The binder covered a surface formed by an arginine-rich helix, a neighbouring strand and the adjoining loops of an unannotated protein from an Actinomycetes bacterium. The sequence studied may be a single domain of that protein. Every structure and every effect on binding described here was predicted by computation, and none was measured.

Target sequence: MTEMSETEGSGETSGIDPIVLPGDSRLGATARLAISIHGVPAVRLGDTDVRFATRHAQLALYLLVIAGPEGIPADQLIATLWQGAVPKRAANSMRTMLWQIRRSLGQESWRLRRSRGMVLFDLDGVQLDFEPGSELRRDQILTGWAFRIPPAIQPLLIVAA

Starting design, a helical minibinder of 80 residues: MTEWERLMRLLRRLARKSPTLRRILRAFEEAEDKRGLAERVLREFDKNPGAFLDEEIEDDEENDELAFAIMDWAIAILAQ

In silico complex, binder last:
């Protein structure tokens, strides 16, 4: 008896199994997510520019991408984007922003996750213009964007002396 | 581990805690037009990102995981 028998589905969980994720996500090239951060940044899905409802949502995605697979602690992301917010308001703002990102990403929404106090963005198979986790020059990325630097990505950013 | 396997594991875990999730999964199991139901679920998220919050889940992170799981399930159905 394995722990999977502990699922309290009582028949309902059997209804989940008939639905299988599409196996043809391997069409990648036409629907591949591409994110560039050098110069004026952009997010593309295939040949389509991805648009975001708010600049906060778009900025958050860029910061997550720069941070790499380790992600950013949720409290750091909140502090970066909403300085001084009360806890309940911050949680609602975060939820709205994460939904905005996921809505913009469509079928790539699964990449955005929360786990163990972190906000994560899965970069596997994403076309990038930099190596995740590498050091980046602050003056060469996110042109046109003003932002506070979360502690999680601060070691990755080289600021001109 | 594949994104499908991760989603299924998450759904099983959350279904033990969340009456909201159990109702939604039963609705999908019983629906004759599963694609129509999936579209309706996503429209509810468009109206209110907190539409599927479950008061039985106190942790904000876990409630966000619930919302993401529901969304990913609906998207998977529509991608078939």
């Amino acid at each position: 008896m394995t722990e999977m028998s502990e699922t309290e589905g009582s028949g309902e969980t059997s209804g989940i199994d008939p639905i299988v994720l599409p196996g043809d996500s391997r069409l990648g090239a036409t629907a591949r997510l591409a994110i560039s951060i050098h110069g004026v940044p952009a997010v593309r899905l295939g040949d389509t520019d991805v648009r975001f409802a708010t600049r906060h949502a778009q900025l958050a995605l860029y910061l997550l991408v720069i941070a790499g697979p380790e992600g950013i602690p949720a409290d750091q992301l909140i502090a970066t984007l909403w300085q001084g917010a009360v806890p309940k308001r911050a949680a609602n703002s975060m939820r709205t922003m994460l939904w905005q990102i996921r809505r913009s990403l469509g079928q790539e929404s699964w990449r955005l996750r929360r786990s163990r106090g972190m906000v994560l963005f899965d970069l596997d198979g994403v076309q990038l213009d930099f190596e995740p986790g590498s050091e980046l020059r602050r003056d060469q990325i996110l042109t046109g964007w003003a932002f506070r630097i979360p502690p999680a990505i601060q070691p990755l950013l080289i600021v001109a002396a | 581990m594949t994104e499908w396997e991760r989603l299924m594991r998450l759904l099983r875990r959350l279904a033990r805690k969340s009456p909201t999730l159990r109702r939604i999964l039963r609705a999908f199991e019983e629906a004759e037009d599963k694609r129509g139901l999936a579209e309706r679920v996503l429209r509810e998220f468009d109206k209110n990102p907190g539409a599927f919050l479950d008061e039985e889940i106190e942790d904000d992170e876990e409630n966000d995981e619930l919302a993401f799981a529901i969304m990913d399930w609906a998207i998977a159905i529509l991608a078939q």

In the starting model, the binder's third and fourth helices and the loop between them lay against this surface, around the target's Arg95, Trp99, Arg102, Arg103 and Arg114. Its first two helices mainly touched a segment near the target's N-terminus. All substitutions were in the binder, and each mutant was built from and compared with the best design so far, termed the current lead.

## Lysine at position 52

The first substitution examined was Phe52Lys, and predicted binding improved greatly. In the binder's loop, Phe52 had made no steady target contact, and the lysine only grazed the target's Arg95. The binder settled differently, however: its Asp46 gained a hydrogen bond to the target's Trp99, and its Gly50 backbone bonded to Asn92 and Arg95, while its first two helices lost some packing. The benefit probably came from this rearrangement more than from the lysine's own contact. The mutant became the current lead.

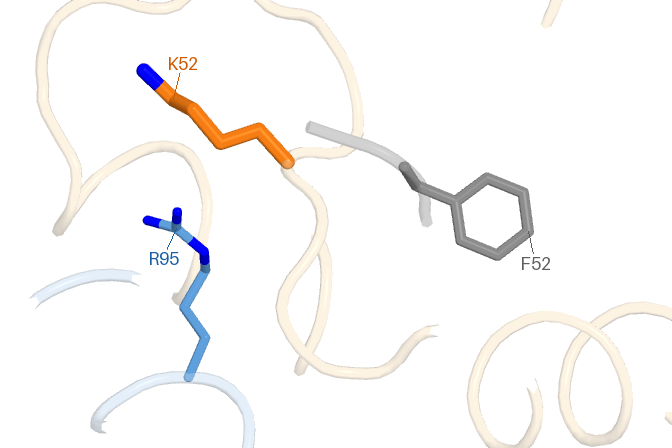
Phe52Lys beside Arg95, with the old binder laid onto the new pose, the old side chain gray, the new one orange and target residues blue. Each close-up shows one of several predicted models, with close polar atoms joined by dashes; the description keeps to bonds found in a majority of the models.

## Tyrosine at position 64

Predicted affinity following Asp64Tyr turned out higher. On the fourth helix, the aspartate had packed against the target's Arg114 and formed a salt bridge with it. Tyrosine gave up the charge pair but kept the packing, extended it to Arg95 and Leu98, and hydrogen-bonded to the Arg95 backbone. An aromatic ring can lie along the aliphatic part of an arginine, and these gains apparently outweighed contacts lost by the binder's Glu61 and Phe68. The substitution was carried forward.

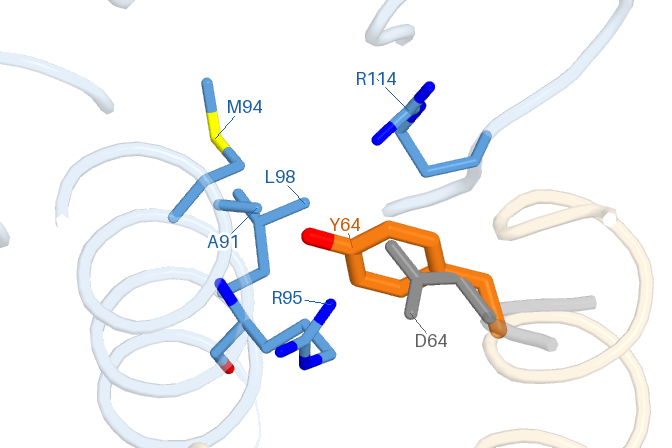
Asp64Tyr among the target's Arg95, Leu98 and Arg114.

## Tryptophan at position 68

Phe68Trp was a probable impairment in the model. One turn further along the helix, Phe68 had packed against the target's Leu98, Arg102 and Arg113. Tryptophan kept these partners and reached Leu112 and Arg114 too, but the pose shifted, suggesting that the larger ring fitted only by displacing the binder. Phe68 was retained.

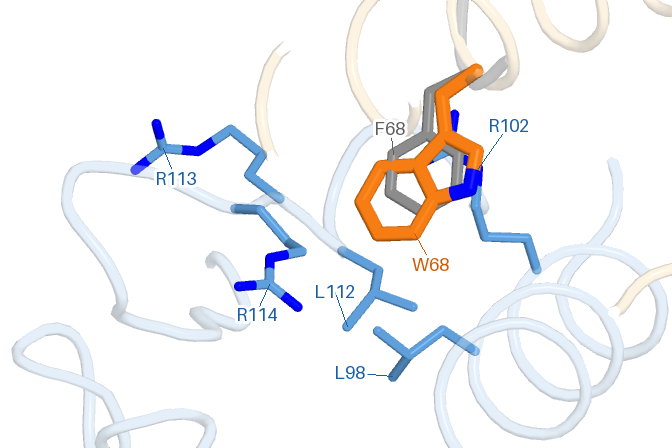
Phe68Trp near the target's Leu98, Arg102 and Arg113, with the old binder laid onto the new pose.

## Phenylalanine at position 64

With Tyr64Phe, computed binding worsened sharply. The ring still lay against the target's Leu98 and Arg114, but both the packing on Arg95 and the hydrogen bond to its backbone disappeared. Contacts regained by the binder's Phe68 did not compensate. Because the two side chains differ only by a hydroxyl, that group probably anchored the ring, and tyrosine was kept.

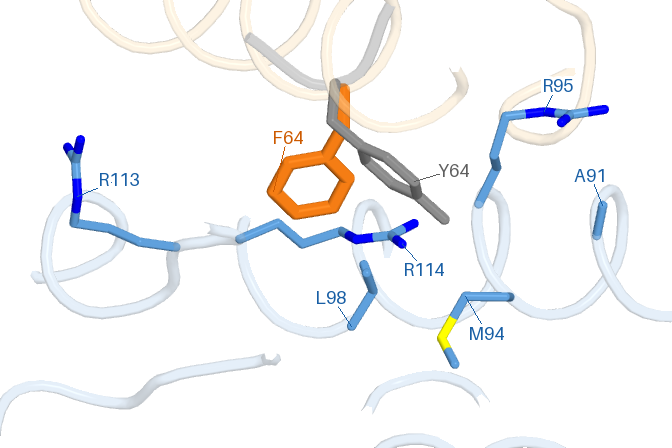
Tyr64Phe beside the target's Arg95, Leu98 and Arg114.

## Proline at position 71

Expected affinity after Met71Pro was far lower. Methionine had stretched from the fourth helix across the target's Trp99, Arg102 and Arg103, whereas the mutant could not be placed with confidence. Proline lacks both that reach and the backbone NH that sustains a helix, so it plausibly damaged contact and scaffold together. It was discarded.

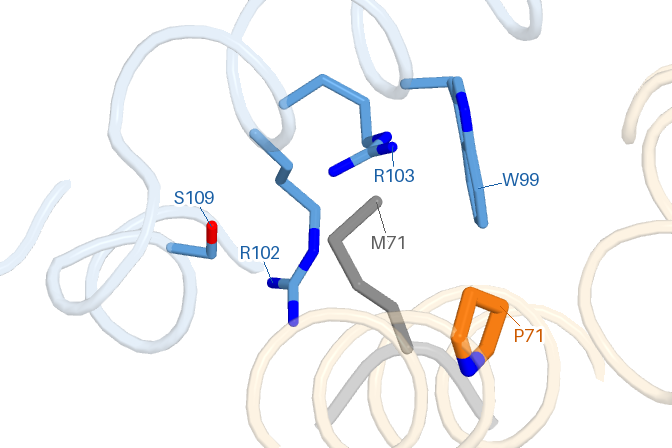
Met71Pro near the target's Trp99, Arg102 and Arg103, with the mutant laid onto the earlier pose.

## Threonine at position 49

Pro49Thr was predicted to be a severe impairment. The loop proline had rested on the target's Thr96 and Trp99, and no reliable binding mode emerged without it. Proline stacks well against aromatic rings and restrains the backbone, which may have positioned the neighbouring Gly50 for hydrogen bonding. The current lead stood.

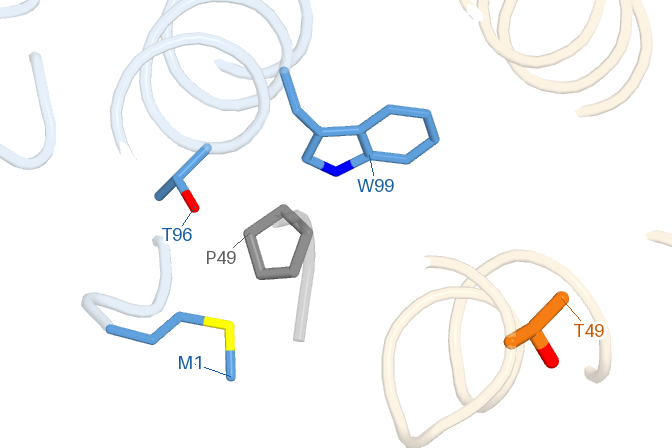
Pro49Thr near the target's Thr96 and Trp99, with the mutant laid onto the earlier pose.

## Leucine at position 47

The next substitution was Lys47Leu, with which modelled binding worsened markedly. Neither side chain at this third-helix position touched the target steadily. The pose moved, the binder's Lys52 left the target's Arg95, and new contacts appeared elsewhere, including a salt bridge from the binder's Asp60 to Arg114. These changes did not clearly explain the loss. Lys47 stayed.

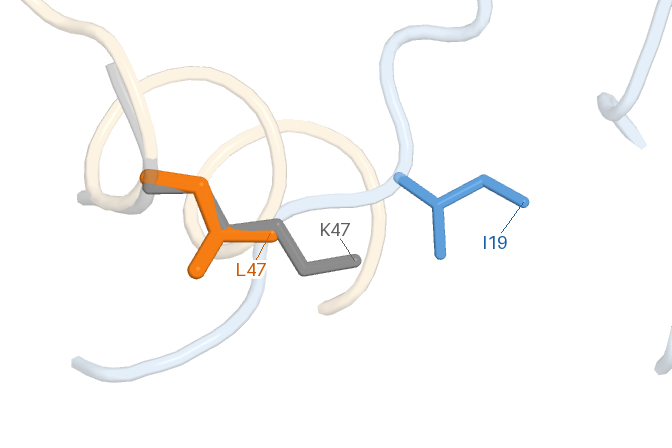
Lys47Leu with the target's Ile19, the old binder being laid onto the new pose.

## Lysine at position 46

Predicted affinity following Asp46Lys fell steeply. From the third helix, the aspartate had formed a hydrogen bond with the target's Trp99 and a salt bridge with Arg103. The mutant had no dependable pose and was rejected. Lysine cannot accept that hydrogen bond and would presumably be repelled by the arginine.

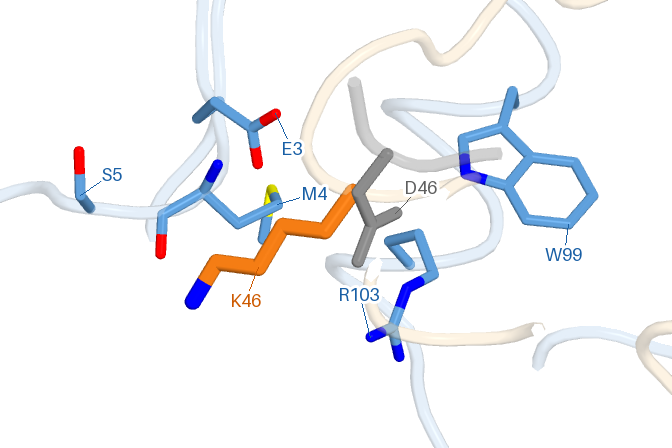
Asp46Lys near the target's Trp99 and Arg103, with the mutant laid onto the earlier pose.

## Asparagine at position 46

Asp46Asn was likewise a probable major impairment, and the model failed to dock it convincingly. Asparagine preserves the size of aspartate and could in principle still bond to the target's Trp99, but it cannot form a salt bridge with Arg103. This pointed to a need for the negative charge itself, and the substitution was dropped.

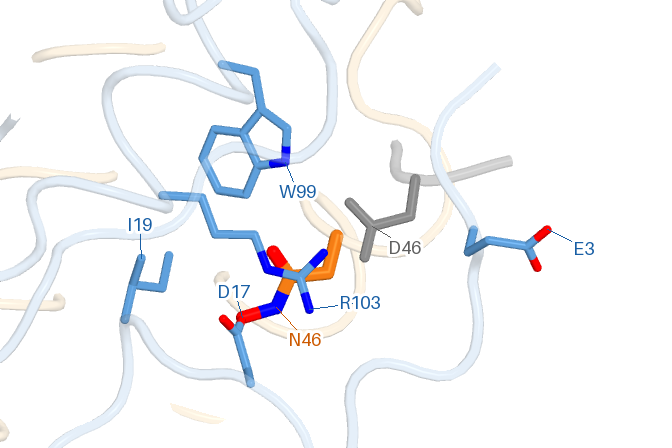
Asp46Asn near the target's Trp99 and Arg103.

## Serine at position 46

When Asp46Ser was examined, predicted binding again worsened greatly, and the placement was uncertain. Serine is neutral and probably too short to link the target's Trp99 and Arg103. All the replacements tried here had removed the carboxylate, the simplest explanation for their shared outcome. Asp46 remained.

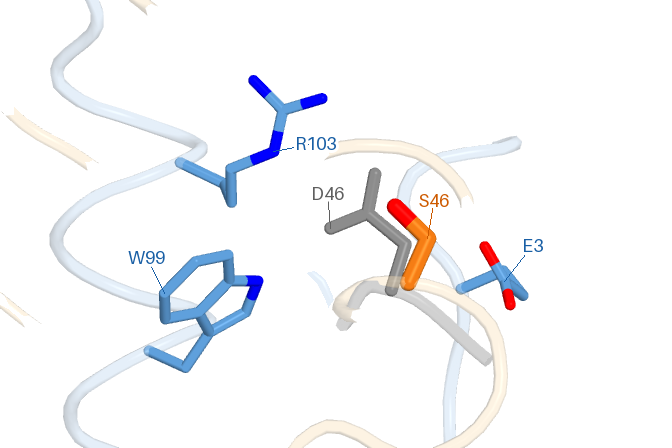
Asp46Ser near the target's Trp99 and Arg103, with the mutant laid onto the earlier pose.

## Tryptophan at position 64

Computed affinity after Tyr64Trp turned out much lower. The indole packed against the target's Arg95, Leu98 and Arg114, as tyrosine had, and added Met94, but it made no hydrogen bond to the Arg95 backbone. Together with the phenylalanine result, this suggested that extra packing could not replace the hydroxyl. Tyr64 was preserved.

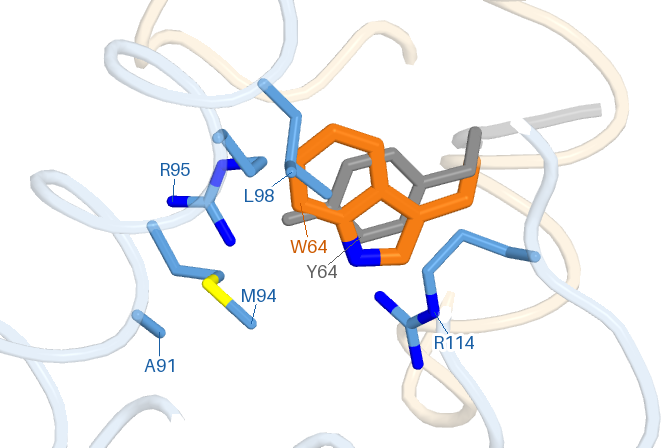
Tyr64Trp among the target's Met94, Arg95, Leu98 and Arg114.

## Leucine at 45 and glutamine at 71

Phe45Leu and Met71Gln together were a probable improvement in the model. On the third helix, leucine packed against the target's Trp99 as phenylalanine had. Glutamine kept methionine's contacts with Trp99, Arg102 and Arg103, while its amide added hydrogen bonds to the Trp99 backbone and to Arg102. The binder's Ala67 also came to rest on Trp99, and its Glu61 lost a bond to the Arg116 backbone. The glutamine's bonds offered a plausible explanation, but neither substitution was tested alone, so neither could be given the credit. Both entered the current lead.

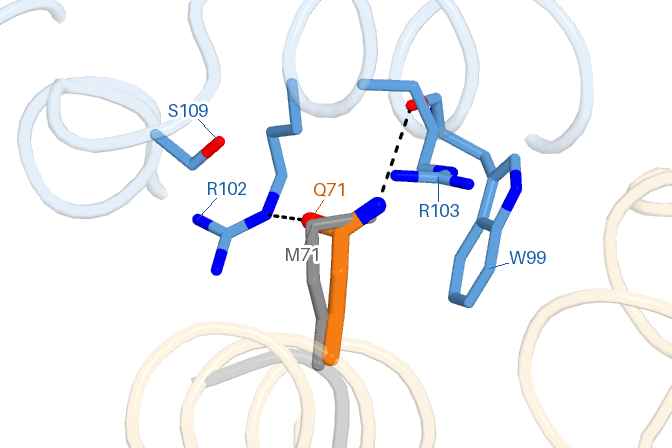
Met71Gln beside the target's Trp99, Arg102 and Arg103.

## Leucine at position 67

With Ala67Leu, predicted binding worsened. Both side chains packed from the fourth helix against the target's Trp99. The binder's Asp54 and Asp60 gained salt bridges, but its Gln71 lost contact with Arg103 and its Lys52 with Arg95. The branched leucine may have fitted awkwardly beside the indole and disturbed nearby packing. It was not adopted.

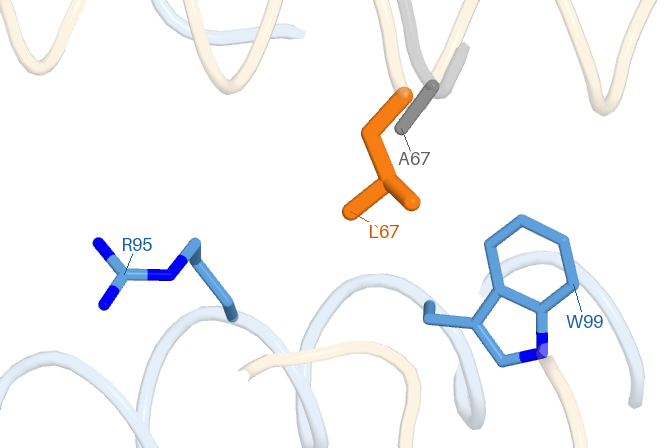
Ala67Leu near the target's Arg95 and Trp99.

## Methionine at position 67

Expected affinity following Ala67Met was essentially unchanged. Methionine packed against the target's Trp99, as alanine had, and found no new partner. Its flexible, unbranched chain perhaps adapted where leucine could not, implying that shape mattered more than size. With nothing gained, Ala67 stayed.

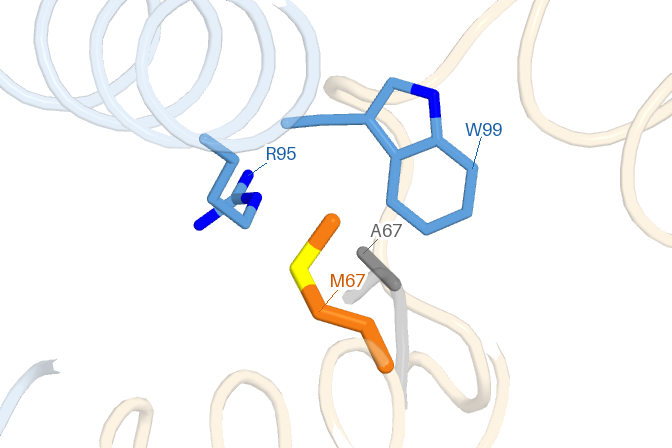
Ala67Met near the target's Arg95 and Trp99.

## Threonine at 49 and glutamate at 71

Pro49Thr combined with Gln71Glu was a severe predicted impairment. No trustworthy pose remained in which to assess the former contacts with the target's Thr96, Trp99, Arg102 and Arg103. Glutamate might suit the arginines but cannot donate a hydrogen bond to the Trp99 backbone. However, Pro49Thr alone had been similarly damaging in an earlier design, so the glutamate's effect was unresolved. Neither was kept.

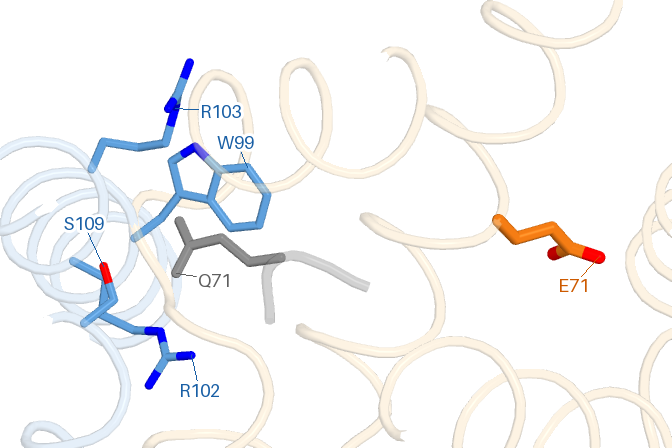
Gln71Glu near the target's Trp99, Arg102 and Arg103, with the mutant laid onto the earlier pose.

## Phenylalanine at 45 and asparagine at 71

For Leu45Phe with Gln71Asn, modelled binding worsened drastically, and the complex could not be predicted confidently. Asparagine is one methylene shorter than glutamine and may have fallen short of the target's Trp99 backbone and Arg102. Phe45 had packed against Trp99 in earlier designs, making asparagine the likelier cause, although the pair did not isolate it. Both were set aside.

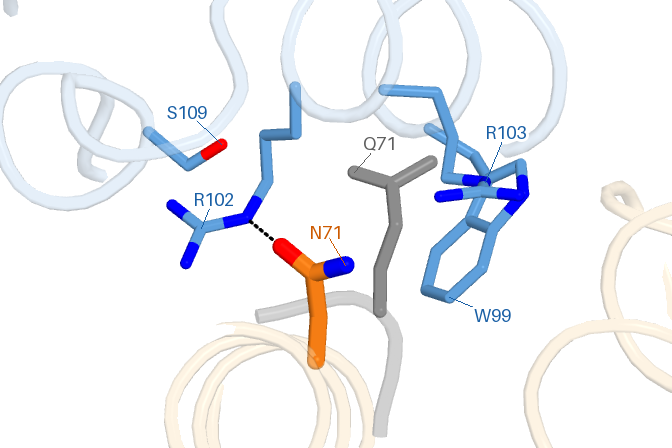
Gln71Asn near the target's Trp99, Arg102 and Arg103.

## The final design and the target's preferences

The best design overall carried Phe45Leu, Phe52Lys, Asp64Tyr and Met71Gln. Its interface was modelled with confidence, and its predicted binding was far better than that of the start.

Final sequence: MTEWERLMRLLRRLARKSPTLRRILRAFEEAEDKRGLAERVLRELDKNPGAKLDEEIEDDEENYELAFAIQDWAIAILAQ

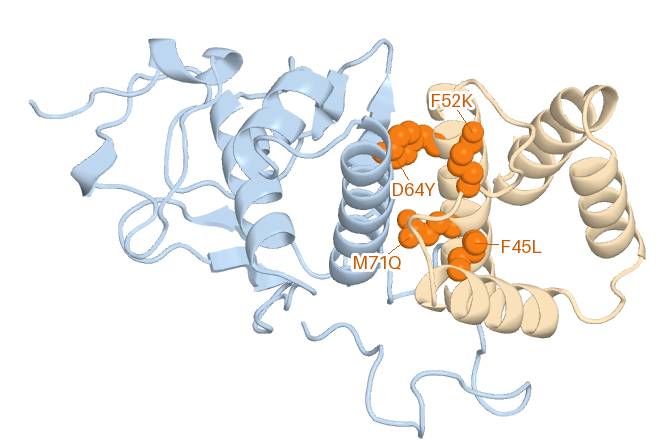
The whole final complex, with the target pale blue, the binder pale orange and the side chains that differ from the start as orange spheres.

The predictions favored a binder that surrounded the target's Trp99 with nonpolar side chains, here Leu42, Leu45, Pro49 and Ala67, with methionine also tolerated at 67. They favored precisely placed polar groups as well: a carboxylate at 46 linking Trp99 and Arg103, a tyrosine at 64 reaching the Arg95 backbone, and, in combination with Leu45, a glutamine at 71 bonding to the Trp99 backbone and Arg102. Phenylalanine suited position 68 against the target's Leu98. The binder's Asp60, Glu61 and Asp72 paired with Arg95, Arg114 and Arg102, respectively, although they were never varied. Lysine was preferred at 47 and 52 despite little or no direct contact.

The predictions argued against neutralizing or reversing the charge at 46, replacing Pro49 with threonine, or putting proline into the helix at 71. They also disfavored phenylalanine or tryptophan at 64, tryptophan at 68 and leucine at 67, all sites where a well-fitting side chain appeared to matter more than added hydrophobic surface.